Substitutions in an antibody Fv directed at a Vibrio GreA/GreB domain protein

The target was a transcription elongation factor GreA/GreB C-terminal domain-containing protein from Vibrio.

Target sequence: MEDIYPYENFDIKRRANIGDRVKFFDEERNKSYQIILVSNKKSNPNDGLISIYSYLGSSIFRLSENDNFELYIFGEKRKYKIKNISHEKTINNKR

Starting Fv, numbered sequentially along each chain: VH: QVQLVQSGAEVKKPGSSVKVSCKASGGTFSSPYVHWVRQAPGQGLEWMGIIDTEDGRTYYNQRFKGRVTITADESTSTAYMELSSLRSEDTAVYYCARDNSELSPLLWAAVWGQGTLVTVSS VL: DIVMTQTPLSLSVTPGQPASISCRSSQSLQYKNANALLHWYLQKPGQSPQLLIYEASNRASGVPDRFSGSGSGTDFTLKISRVEAEDVGVYYCMQSLYYPPTFGQGTKLEIK

A model of the two together, with the target as the first chain:
Amino acid sequence: MEDIYPYENFDIKRRANIGDRVKFFDEERNKSYQIILVSNKKSNPNDGLISIYSYLGSSIFRLSENDNFELYIFGEKRKYKIKNISHEKTINNKR
Amino acid sequence: QVQLVQSGAEVKKPGSSVKVSCKASGGTFSSPYVHWVRQAPGQGLEWMGIIDTEDGRTYYNQRFKGRVTITADESTSTAYMELSSLRSEDTAVYYCARDNSELSPLLWAAVWGQGTLVTVSS
Amino acid sequence: DIVMTQTPLSLSVTPGQPASISCRSSQSLQYKNANALLHWYLQKPGQSPQLLIYEASNRASGVPDRFSGSGSGTDFTLKISRVEAEDVGVYYCMQSLYYPPTFGQGTKLEIK
């Protein structure tokens, strides 16, 4: 059964980039989030479209699954973990 | 579009307290963070504090020396700001403001209430 | 606290002409490689403040493209390419990197 899925894919980590849907988790608050990384020009946080140059997006850009990142939110550190990174076809179809 | 509707104007004596309410109505509301900002007559804007309405954590500008208490009631979508030991220099318009999305950083306020004038006079 | 200094404090502009407002912070507002945490608001007469620009250069939803923000580090500029009558009011910059967030003193824009 392993012959149709090249085992090389297990060694290559996807790194978050423009066009990816990224799911991440705040363990302290037990809360999950998801975003779609975009360019500055396409930024629309209300729709979950987060620029790679934004405060949040720049902290996620180039991370892989299970990587951690931190944000300072009004003087307090918030810690997050990347849970999943996948290609977002919906954004590509609309743009 | 979410609107923030604040309680009406108040006239207070020095040494008393005021509690201003800020209710979210209409539209979709996804950010848990509520800021409070005041503006004395003819003056600029002064940030007072913020509450994370999901866990109740608050942060206050130390210039108020513990006179500010910010609370929220998620069941009514209402935040409150109480300022105690009022002085004449506390006469100002008090604004609440919220970010549009929990995915926006807590670092900017996108939606503002209409303001509540609090006048402190003897 | 981070001091935000705006210049000019007041300006009068002929309709259709450009306007430029400067904001300087007492410390860098740069966070790693991200956009600076510097935002611009307009308070029209008798109204609440409204967000114009977030993170130095991003226009808020519904803001006309004649408004643009630029700058990094400690020096930031808001430009209006062609001033219209509806643009009158007081413009504030605000930083949100350091606690507490602080505003500039404001720039009053009038039509002459």

All structures and effects of substitutions were inferred from computer predictions, not measured.

Round 1 combined heavy-chain R57Y/L107F with light-chain Y31T/N35S. R57 had formed salt bridges with target E28 and E76, L107 and Y31 had touched target Y55, and N35 had paired backbones with target Y53. Predicted binding was far weaker. The variant had no reliable pose, but smaller light-chain residues may have covered the two target tyrosines poorly.

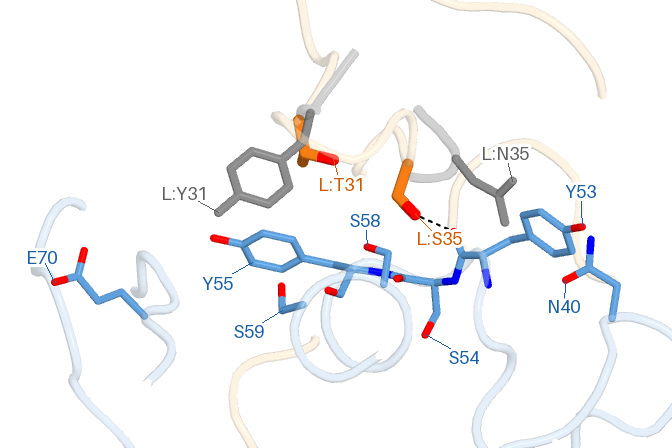
Light-chain Y31T/N35S near target Y53 and Y55, with old side chains gray, new ones orange and target residues blue. The close-ups each come from a single predicted structure, whose polar contacts are dashed; the text follows the consensus of the predictions, so the two can differ.

Round 2 made heavy-chain L106F/L107S and light-chain P101L. The leucines had lain against target I73, F74 and Y55, while the proline had no lasting contact. Computed binding fell sharply. No clear pose emerged, and serine may have been too small and polar for this hydrophobic patch.

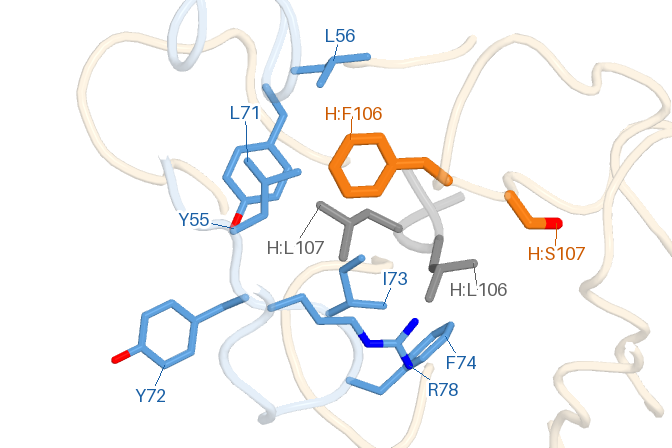
Heavy-chain L106F/L107S near target Y55, I73 and F74.

In round 3, heavy-chain D52H/E54M/S101T replaced two acids paired with target R78 and K31 and a serine hydrogen-bonded to the backbone of target P45. The variant ranked far worse. Its placement was uncertain, with lost charge pairing a plausible cause.

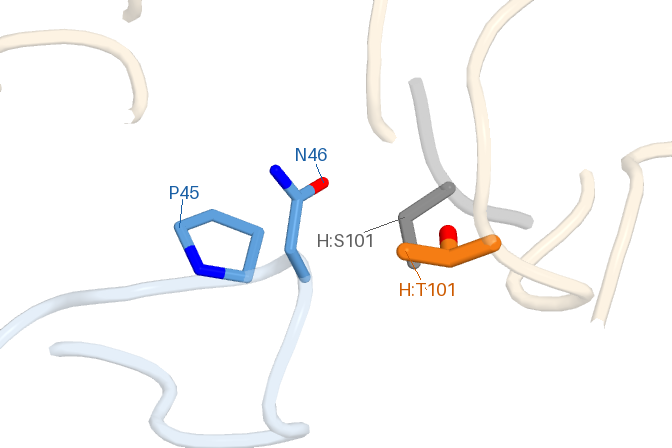
Heavy-chain S101T beside target P45 and N46.

Round 4 joined heavy-chain R57N/E102D to light-chain Y31E/Y99R. R57 had paired with target E28 and E76, and E102 with target K31, while the tyrosines had touched target Y55 and F74. Computed binding went down. The new contacts were unresolved, but charged side chains probably suited those target rings less well.

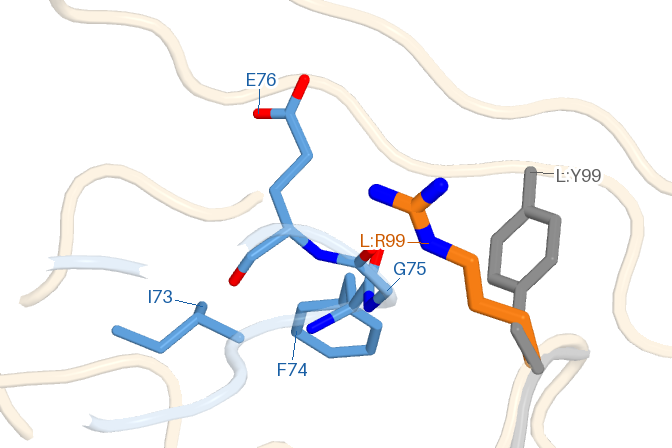
Light-chain Y99R near target F74 and E76, with the variant laid onto the parent's pose.

Round 5 tested heavy-chain L103M/P105L and light-chain A34Q. L103 had rested on target Y33 and I35, P105 had touched target Y55, and A34 had grazed the same tyrosine and its neighbors. Predicted binding was about the same, and the parent sequence was kept. In a shifted pose, M103 also reached target F24 and L56, Q34 hydrogen-bonded to target Y55 and S59, and L105 made little contact. Lost salt bridges from heavy-chain D52 and E102 may have offset the gains.

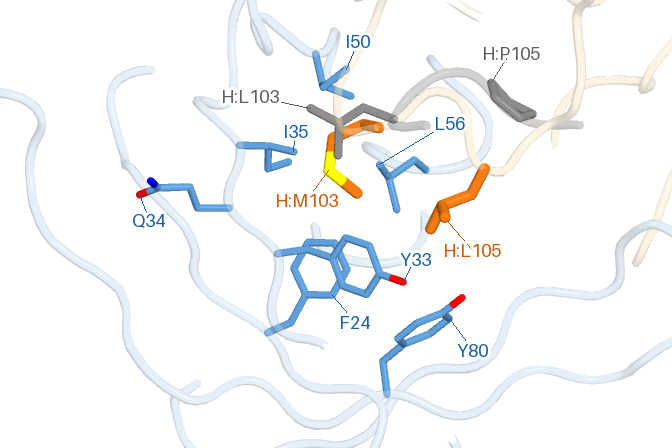
Heavy-chain L103M/P105L near target F24, Y33, I35 and L56.

Round 6 introduced heavy-chain Y33H/D55Y and light-chain Y99L. The old residues had, respectively, hydrogen-bonded to target R78, paired with target R29 and touched target F74. By the model, the variant was far less likely to bind. It could not be placed reliably, and removing the acid facing R29 may have contributed.

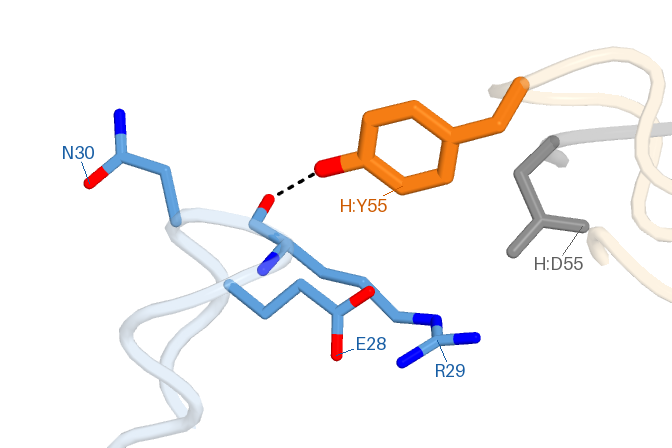
Heavy-chain D55Y beside target E28, R29 and N30.

In round 7, heavy-chain D52W/R57L/L107I altered the salt-bridge partners of target R78, E28 and E76 and a contact with target Y55. These substitutions were predicted to destabilize the complex greatly. No pose was dependable, though hydrophobic side chains in CDR-H2 seemed a poor match for so charged a surface.

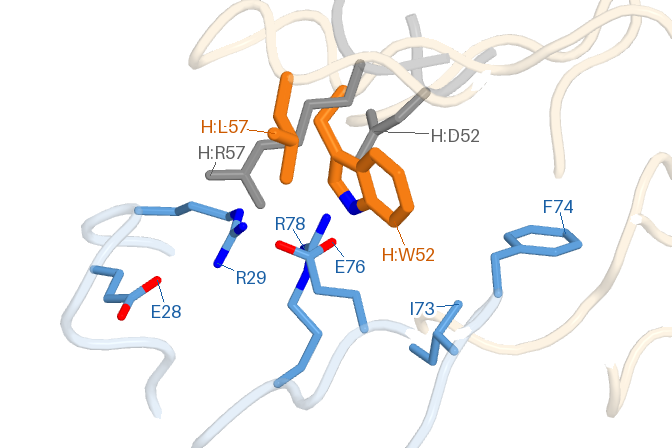
Heavy-chain D52W/R57L near target E28, E76 and R78.

Round 8 made heavy-chain H35D/E54R/D55L/Y59R. H35 and Y59 had touched target F74, Y59 had hydrogen-bonded to target E76, and the acids had paired with target K31 and R29. The design ranked worse. Its geometry was uncertain, but the charge reversal at position 54 could have repelled K31.

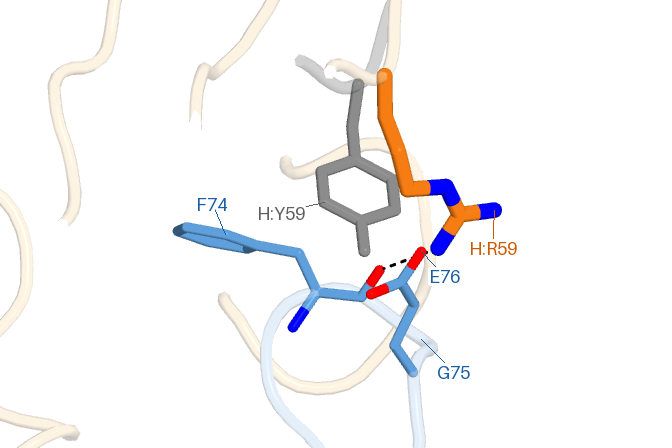
Heavy-chain Y59R beside target F74, G75 and E76.

Round 9 combined heavy-chain H35V/I50L, both at contacts with target F74, and light-chain Y31G/Y54F, whose tyrosines had touched target Y55 and hydrogen-bonded to target S43. Predicted binding was weaker. Without a clear pose, the missing ring at 31 and hydroxyl at 54 were only possible explanations.

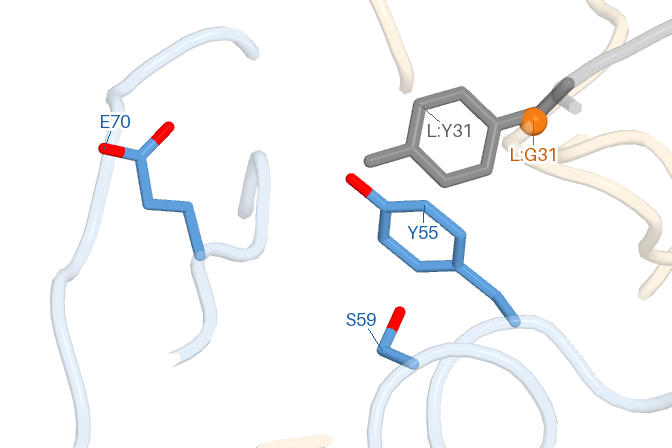
Light-chain Y31G near target Y55, S59 and E70.

Round 10 tested heavy-chain E54W/L103S/L107Y and light-chain A34F. E54 had paired with target K31, L103 had touched target Y33 and I35, and L107 and, marginally, A34 had met target Y55. Computed binding dropped steeply. The model settled on no pose, perhaps because both a salt bridge and a hydrophobic anchor were removed.

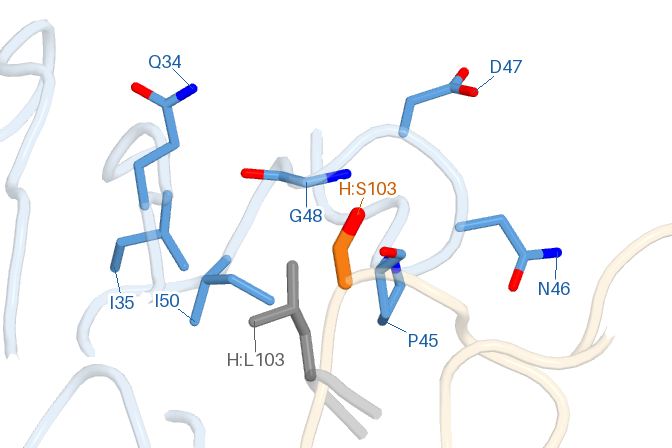
Heavy-chain L103S near target I35, P45 and I50, with the variant laid onto the parent's pose.

In round 11, heavy-chain D55F and light-chain N35V/L37Y changed the partners of target R29, Y53 and Y55, respectively. The variant ranked far worse. Its contacts could not be assigned, but the lost acid or crowding by the larger tyrosine may have been responsible.

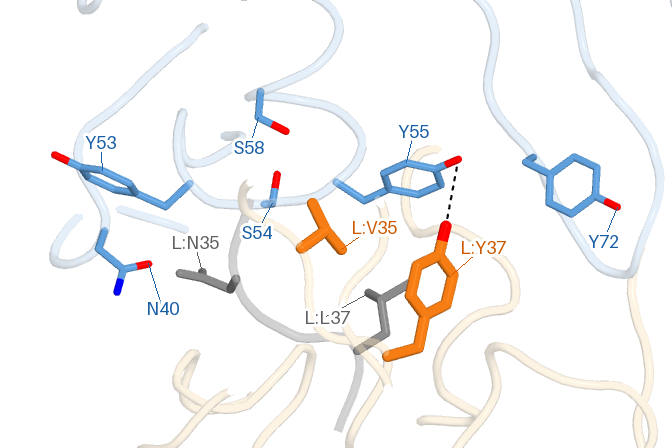
Light-chain N35V/L37Y near target N40, Y53 and Y55.

Round 12 introduced heavy-chain R57Y/E102P/P105F/A110D. R57 had paired with target E28 and E76 but lay near the like charge of target R29. E102 had paired with target K31, P105 had touched target Y55, and A110 had no steady partner. Predicted binding was far stronger, and this variant became the parent sequence.

Y57 now lay against target R29, P102 against target I35, and F105 against target I73 and F74, while D110 hydrogen-bonded to target N46. Heavy-chain D52 switched from target R78 to K31. Relief of repulsion and new nonpolar packing probably helped, although no single substitution could be credited. R57Y had also been part of the much weaker prediction in round 1.

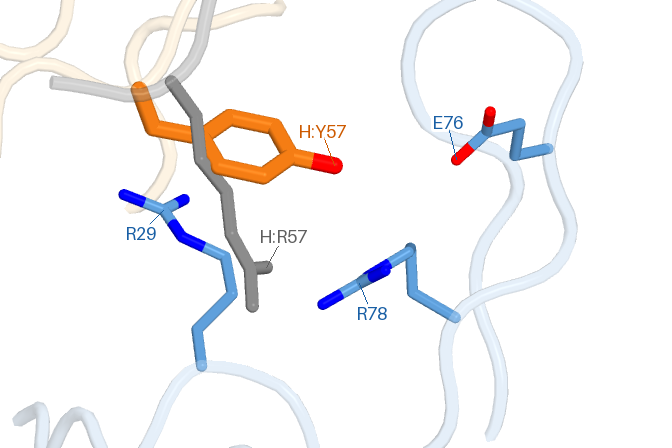
Heavy-chain R57Y near target R29, E76 and R78, with the earlier binder laid onto the variant's pose.

Round 13 made heavy-chain I50R/Y59R and light-chain L37I/Y54T. I50 and Y59 had touched target F74, L37 target Y55, and Y54 target S43 and P45. Computed binding went down markedly. R50 sat near target R78, R59 only brushed the target and T54 lost steady contact, whereas I37 still met Y55. Charge repulsion and lost aromatic packing were the likely costs.

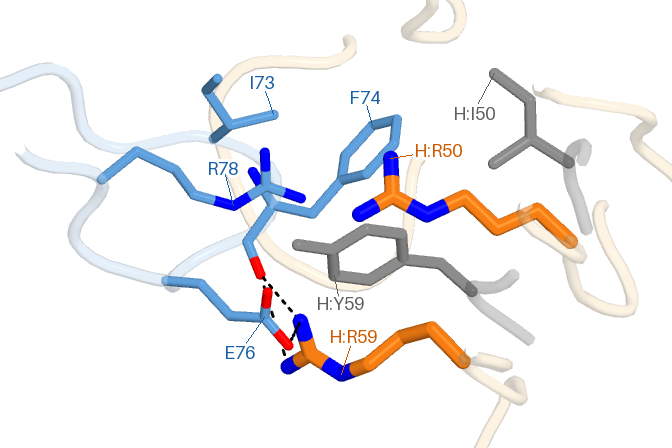
Heavy-chain I50R/Y59R near target F74, E76 and R78.

Round 14 tested heavy-chain E54D/S104G/F105V. E54 had paired with target K31, S104 had no lasting contact, and F105 had touched target I73 and F74. The variant ranked better and became the parent sequence. D54 kept the salt bridge, V105 still met I73, and G104 grazed F74. Nearby, heavy-chain N100, P102 and L103 gained contacts with target N46, L56 and I73, respectively, suggesting that smaller residues let CDR-H3 settle closer.

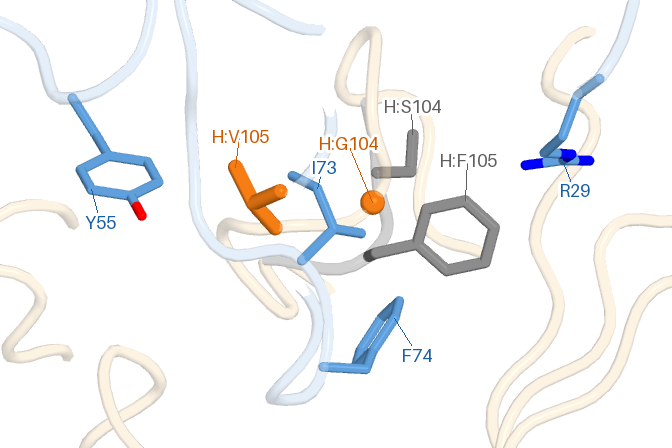
Heavy-chain S104G/F105V near target Y55, I73 and F74.

Round 15 joined heavy-chain I50M/N100D to light-chain N35D/Y54R. I50 had touched target F74, while N100, N35 and Y54 had hydrogen-bonded to target N46, N40 and S43. By the model, binding became far less likely. Much of the packing survived, but D100 and D35 lost those hydrogen bonds, and R54 held S43 without bonding to its backbone. Aspartate lacks the donor group of asparagine, which may explain part of the loss.

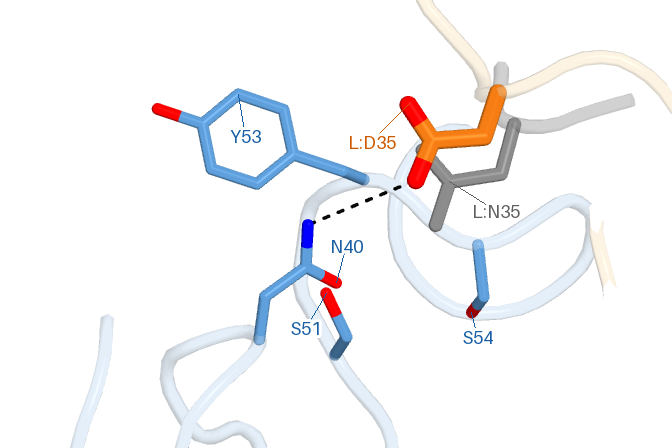
Light-chain N35D beside target N40 and Y53.

In round 16, heavy-chain D54F/Y57D/Y59R replaced the acid paired with target K31 and the tyrosines lying on target R29, F74 and E76. Predicted binding was much weaker. Yet D57 formed salt bridges with target R29 and R78, and R59 with E76. These were probably outweighed by lost salt bridges at heavy-chain 52 and 54 and by R59 approaching the like-charged R78.

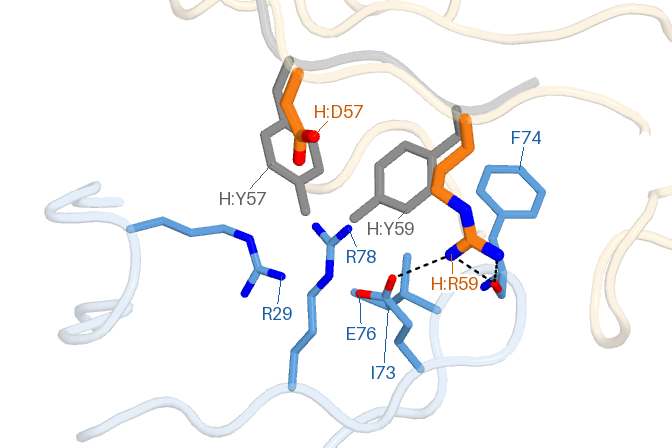
Heavy-chain Y57D/Y59R near target R29, E76 and R78.

Round 17 combined heavy-chain P32Q/N100E/W108L with light-chain Y99L. P32 had no steady contact, N100 and W108 had engaged the target P45–N46 loop, and Y99 had covered target F74 and G75. The set was predicted to destabilize the complex severely. E100 still met N46, but L108 kept only P45 and L99 only F74, suggesting that leucines covered less surface than the rings had.

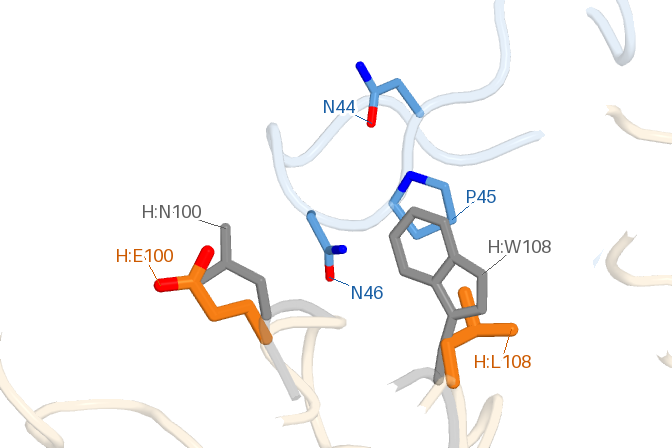
Heavy-chain N100E/W108L beside target N44, P45 and N46.

Round 18 made heavy-chain I50Y and light-chain N35I/E55N/N58H. I50 had touched target F74, N35 had hydrogen-bonded to target N40 and Y53, E55 had met target S54, and N58 had grazed N40. The design ranked far worse. No reliable pose remained, possibly because Y50 crowded F74 and the isoleucine side chain could not hydrogen-bond.

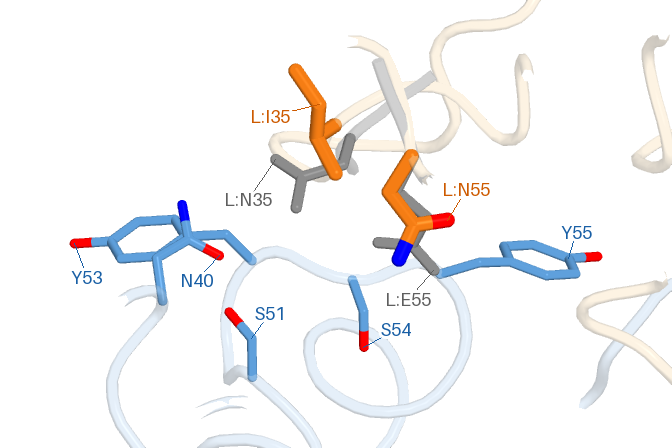
Light-chain N35I/E55N near target N40, Y53 and S54.

The best design came from round 14. It carried heavy-chain E54D/R57Y/E102P/S104G/P105V/A110D with an unchanged light chain, had a confidently predicted interface, and ranked far better than the start.

Final sequence: VH: QVQLVQSGAEVKKPGSSVKVSCKASGGTFSSPYVHWVRQAPGQGLEWMGIIDTDDGYTYYNQRFKGRVTITADESTSTAYMELSSLRSEDTAVYYCARDNSPLGVLLWADVWGQGTLVTVSS VL: DIVMTQTPLSLSVTPGQPASISCRSSQSLQYKNANALLHWYLQKPGQSPQLLIYEASNRASGVPDRFSGSGSGTDFTLKISRVEAEDVGVYYCMQSLYYPPTFGQGTKLEIK

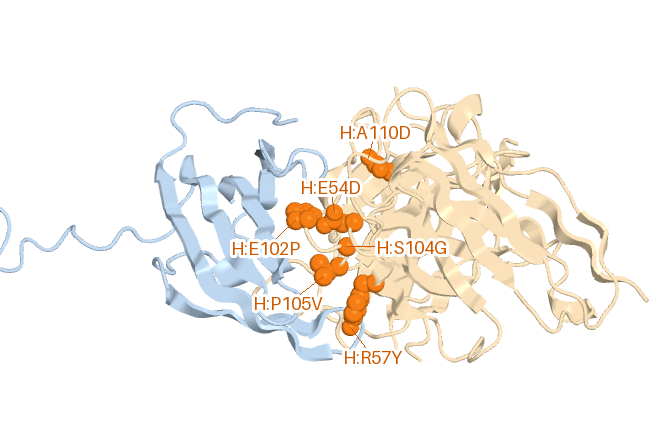
The whole final complex, with the target pale blue, the binder pale orange and side chains that differ from the start as orange spheres.

Because substitutions always came in groups, preferences at single positions remained inferences. In heavy-chain CDR-H3, the predictions favored nonpolar P102, L103 and V105 against the target surface around I35, L56 and I73, with glycine at 104. They also favored hydrogen bonds from heavy-chain N100 and D110 to target N46, with the broad ring of W108 alongside. In CDR-H2, they favored acids at 52, 54 and 55 facing target R29 and K31, and tyrosine at 57.

Target F74 was best served by heavy-chain W47, I50 and Y59 and light-chain Y99, and target Y55 by light-chain Y31, L37 and L97. Light-chain N35 and Y54 supplied hydrogen bonds to target N40, Y53 and S43. The predictions disfavored sets that removed the CDR-H2 acids, placed arginine near target R78, replaced the contacting aromatic rings, or exchanged the hydrogen-bonding asparagines for acids.